# Shaping a nanobody against an Hpt domain

Let us begin with an arginine. It stood on a helix of our target, an Hpt domain-containing protein from Mycetocola sp., with a leucine one turn before it and another arginine one turn after. The binder facing it was a nanobody, numbered here sequentially. Every structure and every shift in binding came from computation, and none was checked by measurement.

Target sequence: MVNIPLLTAPAPGDAGHPPLLDLLVLEVLLAELDQDDAGLDAFLEAFMSLWPERLRRVEKSITAGDHAAGFDSALSIKVSCSMVGASRLSACGARLESLIQAKRFDEAPAMLETLRTVGEQTLSALAAVRDRGLAA

Starting nanobody: QVQLQESGGGLVQSGGSLRLSCAASRNISSFLMIGWYRQAPGNQRELVASIIGGKMKFYVDSVKGRFTISRDIAENTVYLQMNSLNPEDTAVYYCKGEEAKGGKEYNYWGKGTQVTVSS

Backbone model:
């Protein structure tokens, strides 16, 4: 009896990080839109255009020590990113949300540079999807 | 300023159904996102379902196939039809709306409605 070897086992998350984009999420959204590519593009564009404001809100709230605004801002980032498949940026939002929930607000500022950097990378990846489409 | 008011919560037996309503104090057609979150005692508030741009519907995995989100623009109301409820769905359900105006984001929360699912 010959077992066909698995060419690759599922790797544990590379470097312990979620991917920048989970394209399966975007494929599910496109299916929900009955393959309306223009509708998906509009959704991605809205996300990308709103990201600077979301980053600004979270930076402002953390700098001011405003726990309620910080929590709401982090939750908004976590959720909106998960909806576009921005898994890594969503994880950054989730970590910030957890720090604020646990009242570890002095640790939250370290997340701001990460949010900025991963946010830029995420927007670039989404723009590539918009320009090439999912099938590419 | 937008006010959101939830209603339709209550006590229901496992397997039962409830329909939640979220009435907005003004037109919701311009909302970037409007939807439902829930929070069980001792847990963080979590997304349940949302409508984005008036078209795309998003559901967390635990409610797919059981819950349906919809909206009525004329009534400025968003609904959550919850079928096949189980005790794990017990939580306070909150309506949230998000607007983008002039490059700024505005977030509105309702006060919540209790949903309790008994065995």

That arginine, the target's Arg54, met the binder's CDR3 loop. CDR1 and CDR2 covered the target's nonpolar Leu33, Phe43 and Met83, while the framework rested on its Leu75 and Val79. This design was our first lead.

## Trial 1: Positions 103 and 105

CDR3 received Gly103 to Arg and Glu105 to His. The glycine had grazed the target's Glu53. The glutamate had formed salt bridges with the target's Arg54 and Arg57, leaned on Leu50 and hydrogen-bonded to Ser76.

Predicted affinity fell far below that of the start. No reliable pose emerged, but losing an acid and adding a base near two arginines probably spoiled the charge match.

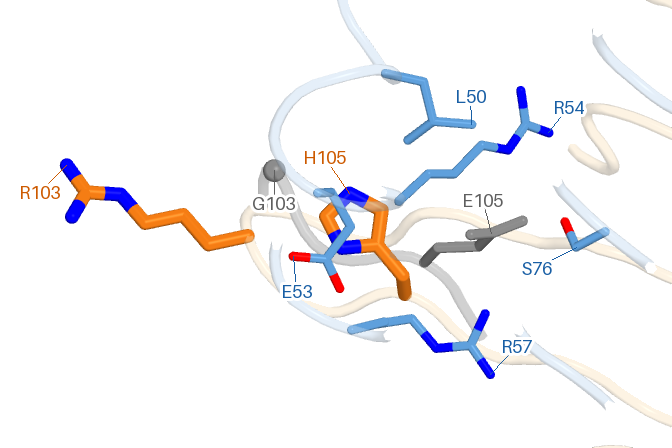
Glu105 to His and Gly103 to Arg, overlaid on the earlier pose, with old side chains gray, new ones orange, and target residues including Arg54 and Arg57 blue. Each close-up shows one of several predicted models, with close polar atoms joined by dashes; the discussion ignores those that don't recur across predictions.

## Trial 2: Position 56

Next came Met56 to Gln in CDR2, where methionine had rested against the target's Leu33 and Phe43.

Were the binder to adopt it, the expected result would be a large loss of binding. The variant could not be placed with confidence. Glutamine is about as long as methionine, so its polar amide likely suited this greasy patch poorly.

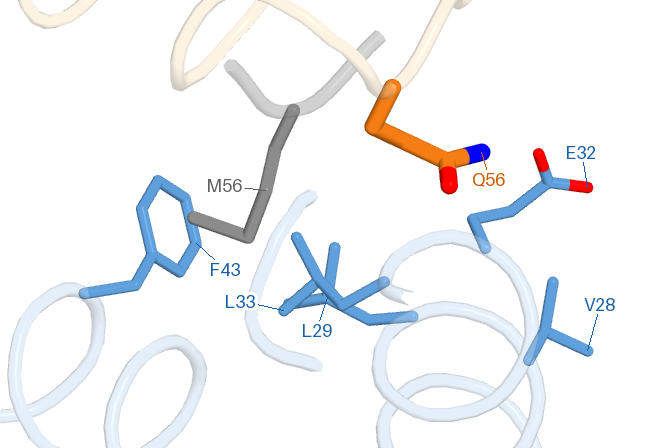
Met56 to Gln beside the target's Leu29, Leu33 and Phe43.

## Trial 3: Positions 32 and 50

The binder was altered by Leu32 to Trp in CDR1 and Ser50 to Lys in CDR2. Leucine had brushed the target's Ala46, Leu50 and Arg54, and serine its Met83.

The modelled grip loosened. Tryptophan settled against the target's Phe43, Ala46 and Leu50, and lysine against Met83. However, the binder's Leu47 left that methionine and its Glu105 lost a hydrogen bond, so the added bulk may have displaced existing contacts.

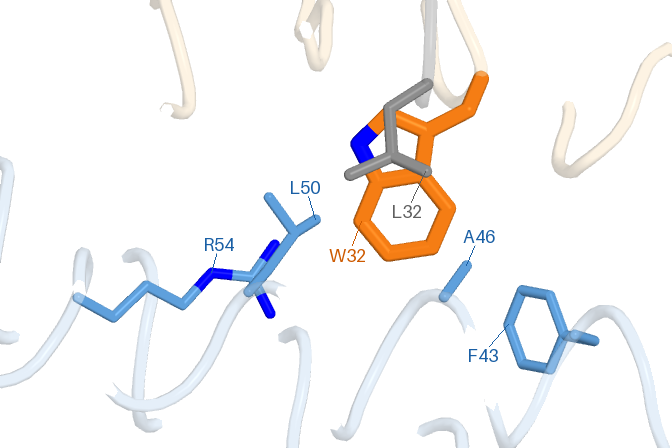
Leu32 to Trp among the target's Phe43, Ala46, Leu50 and Arg54.

## Trial 4: Positions 96 and 107

Lys96 to Leu and Asn107 to Tyr changed two CDR3 residues that had lightly touched the target's Asp72 and Ser76, with the asparagine also skimming Arg57.

This pair was expected to weaken the complex greatly. Without a dependable pose, I can only suggest that greasier side chains were a poor match for this polar surface.

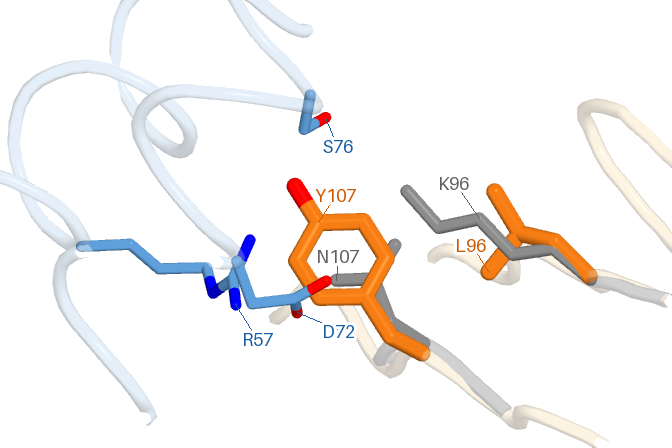
Asn107 to Tyr and Lys96 to Leu, overlaid on the earlier pose near the target's Arg57, Asp72 and Ser76.

## Trial 5: Positions 50 and 57

CDR2 took Ser50 to Asn and Lys57 to Thr. Serine had only just reached the target's Met83, and lysine its Glu32.

Predicted affinity improved, and this variant became the current lead. Thr57 made a backbone hydrogen bond to the target's Glu32, while Asn50 brushed its Val79 and Met83. The binder's Met33 gained the target's Ser80, though its Leu47 lost the target's Met83. Branched threonine may have steadied the backbone, but neither substitution was tested alone.

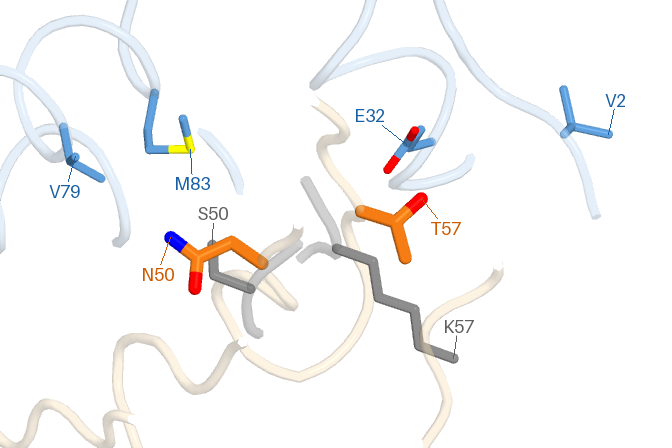
Lys57 to Thr and Ser50 to Asn with the target's Glu32, Val79 and Met83.

## Trial 6: Positions 59 and 103

Tyr59 to Leu in CDR2 came with Gly103 to Glu in CDR3. Tyrosine had made no lasting contact, and glycine had skimmed the target's Leu50 and Glu53.

Taking on both gave an improvement in computed binding, and both were carried forward. Leu59 stayed clear of the target, and Glu103 merely grazed its Ser49, Leu50 and Glu53. These contacts did not explain the gain.

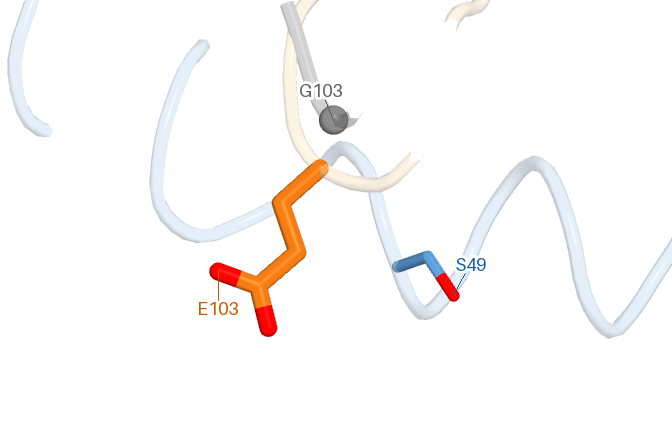
Gly103 to Glu near the target's Ser49.

## Trial 7: Positions 58 and 107

Here the alterations were Phe58 to Val in CDR2 and Asn107 to Pro in CDR3. The ring had lain against the target's Met83, and the asparagine had brushed its Arg57.

The predicted grip slackened sharply. Valine still reached the target's Met83, as did the binder's Asn50, and proline pressed on the target's Arg57, but the binder's Thr57 lost its backbone hydrogen bond. Either removing the ring or stiffening CDR3 could have been responsible.

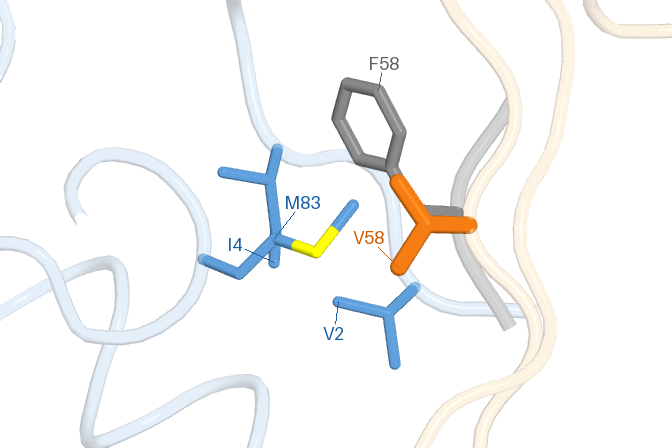
Phe58 to Val beside the target's Val2, Ile4 and Met83.

## Trial 8: Positions 96 and 98

Now consider Lys96 to Ser with Glu98 to Gln in CDR3. Lysine had grazed the target's Ser76, and glutamate had formed a salt bridge with its Arg54.

The complex was expected to be much weaker, and no trustworthy pose resulted. Glutamine keeps the shape of glutamate without the charge, which made the salt bridge a plausible casualty, though the serine may also have mattered.

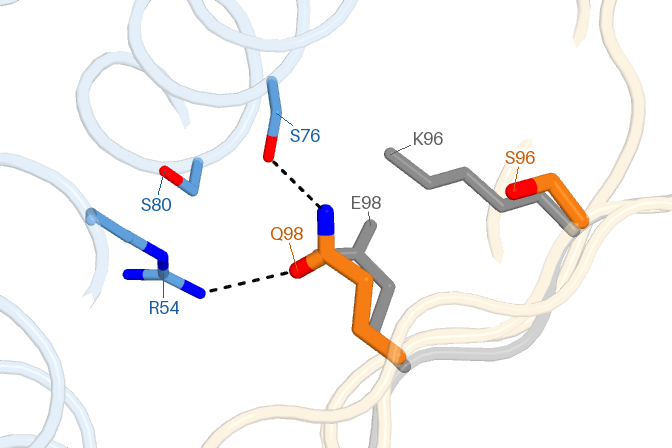
Glu98 to Gln and Lys96 to Ser near the target's Arg54, Ser76 and Ser80.

## Trial 9: Positions 57 and 96

Thr57 to Val was paired with Lys96 to Arg. Threonine had held the backbone hydrogen bond to the target's Glu32, while lysine had scarcely met its Ser76.

Computed affinity declined steeply from the current lead. Arginine gained a salt bridge with the target's Asp72 and a hydrogen bond to its Ser76. Yet valine lost the backbone bond, and the binder's Leu32, Gln44 and Leu47 left the target's Phe43, Phe71 and Val79, respectively. New polar bonds apparently could not repay those losses.

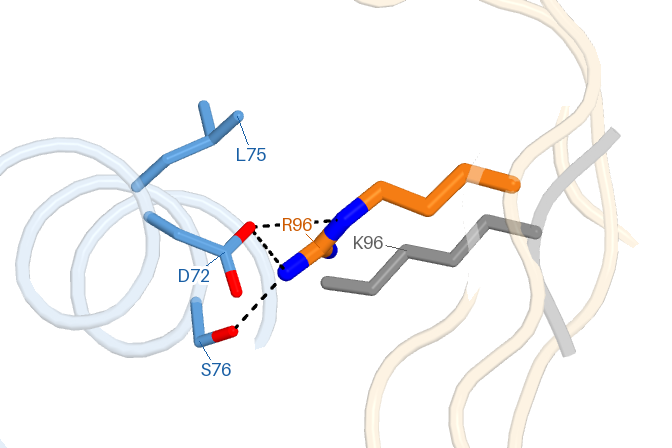
Lys96 to Arg facing the target's Asp72, Leu75 and Ser76.

## Trial 10: Positions 104 and 105

CDR3 then received Lys104 to Ser and Glu105 to Arg. Lysine had skirted the target's Leu50 and Glu53, and glutamate had bridged its Arg54 and Arg57.

Had the binder kept these, the predicted result would have been a severe loss of binding. The pose was uncertain, but an arginine facing two others would likely be repelled.

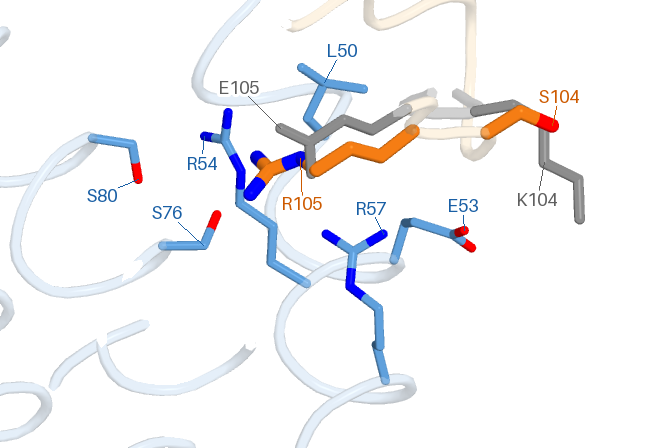
Glu105 to Arg and Lys104 to Ser, overlaid on the earlier pose by the target's Glu53, Arg54 and Arg57.

## Trial 11: Positions 98 and 102

The same loop was altered by Glu98 to Ser and Gly102 to Thr. Glutamate had paired with the target's Arg54, and glycine had brushed its Ser49 and Leu50.

The modelled grip became far looser. Neither new residue kept a stable contact, and the binder's Thr57 lost its backbone bond. As in trial 8, the missing acid was a likely cause, though again it was not isolated.

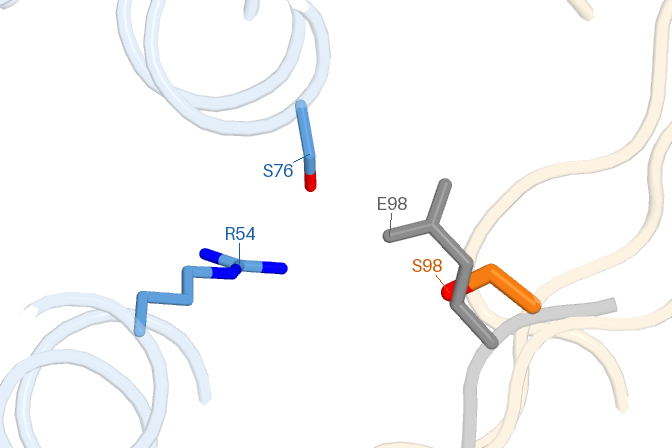
Glu98 to Ser with the target's Arg54 and Ser76.

## Trial 12: Position 104

Lys104 to Arg came alone, at a CDR3 position in faint contact with the target's Leu50 and Glu53.

It was expected to leave the complex about as stable as before, so the current lead stood. Arginine lay near the target's like-charged Arg56. Exchanging one base for another at this loosely engaged spot probably changed little.

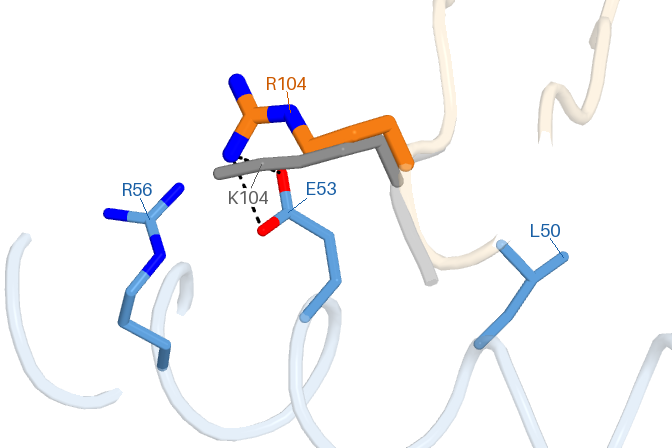
Lys104 to Arg near the target's Leu50, Glu53 and Arg56.

## Trial 13: Positions 32 and 105

Leu32 to Ala accompanied Glu105 to Tyr. In the current lead, leucine rested on the target's Phe43, and glutamate paired with its Arg54 and Arg57.

Predicted affinity dropped a long way. Alanine only grazed the target's Leu50. Tyrosine lay along the target's Glu53, Arg54 and Arg57 and hydrogen-bonded to Arg54, which presumably could not replace two salt bridges. Elsewhere polar bonds formed while packing was lost, echoing trial 9.

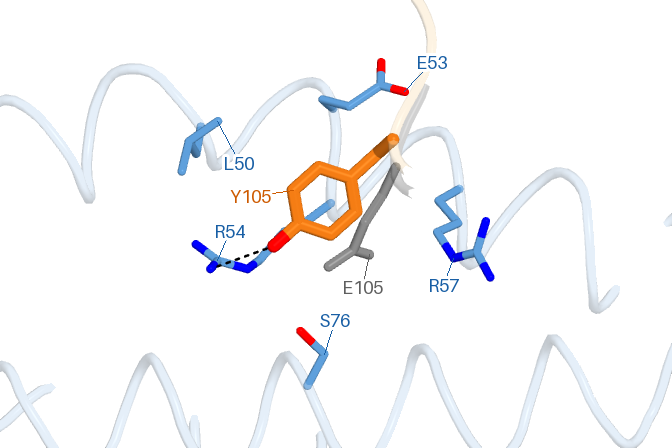
Glu105 to Tyr by the target's Glu53, Arg54 and Arg57, with the old binder overlaid on the new pose.

## Trial 14: Position 56

Met56 to Ala shortened a CDR2 side chain that had touched the target's Leu29, Glu32, Leu33 and Phe43.

Adopting it improved predicted binding, and the variant became the current lead. Alanine still met the target's Glu32 and Leu33. The binder's Leu32 and Met33 gained the target's Ala46 and Phe43, respectively, and its Lys55 hydrogen-bonded to the backbone of the target's Leu33. Alanine perhaps let these residues settle closer without bringing the polarity of glutamine.

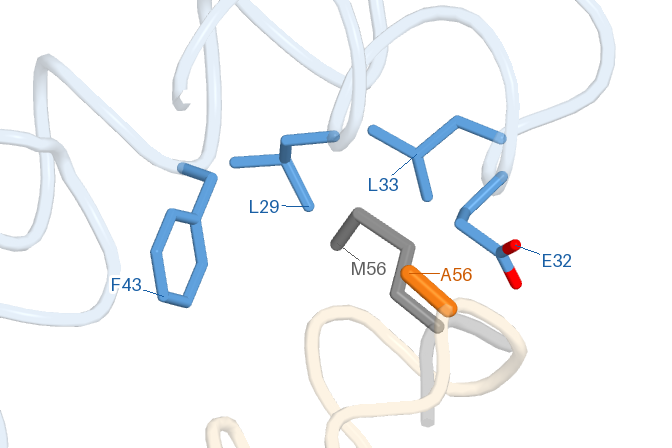
Met56 to Ala beside the target's Leu29, Glu32, Leu33 and Phe43.

## Trial 15: Position 56

The binder was altered by Ala56 to Val, where alanine had sat against the target's Glu32 and Leu33.

Its computed grip loosened, so alanine stayed. Valine also reached the target's Leu29, but the binder's Met33 left the target's Phe43, and the backbone hydrogen bonds involving the binder's Lys55 and Thr57 disappeared. The branched side chain seemingly wedged the loop away.

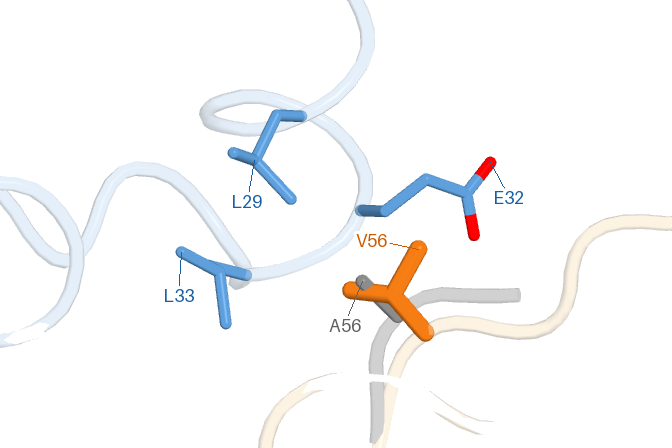
Ala56 to Val against the target's Leu29, Glu32 and Leu33.

## What this target wanted

The best design came from trial 14 and was predicted to bind far better than the start. It carried Ser50 to Asn, Met56 to Ala, Lys57 to Thr, Tyr59 to Leu and Gly103 to Glu.

Final nanobody: QVQLQESGGGLVQSGGSLRLSCAASRNISSFLMIGWYRQAPGNQRELVANIIGGKATFLVDSVKGRFTISRDIAENTVYLQMNSLNPEDTAVYYCKGEEAKGEKEYNYWGKGTQVTVSS

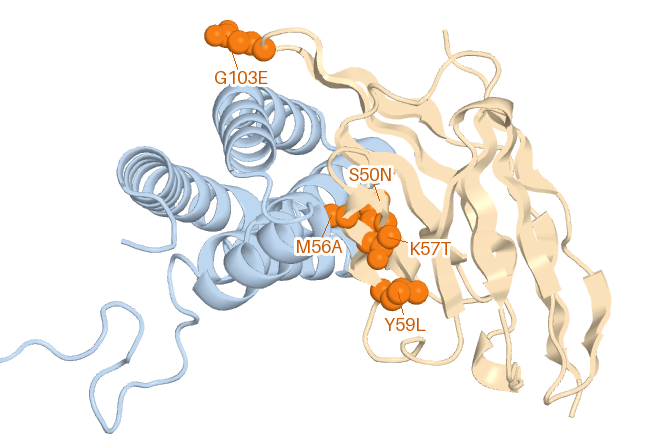
The final complex, with the target pale blue, the binder pale orange and the substituted side chains as orange spheres.

So what should you take home? The predictions favored acids at binder positions 98 and 105, both facing the target's Arg54 and the latter also its Arg57. Every variant that gave up either fared far worse, although each carried a second substitution.

They also favored broad hydrophobic cover, with the binder's Leu32, Met33, Ile52 and Phe58 over the target's Phe43 and Met83, and framework residues Tyr37 and Leu47 over its Leu75 and Val79. In CDR2 they preferred a small, nonpolar Ala56, flanked by Lys55 and Thr57 making polar bonds along the target's Glu32 to Asp34.

Finally, the predictions argued against a polar amide or a branched side chain at position 56, against positive charge facing the arginine pair, and against buying new contacts at the cost of existing packing and backbone hydrogen bonds.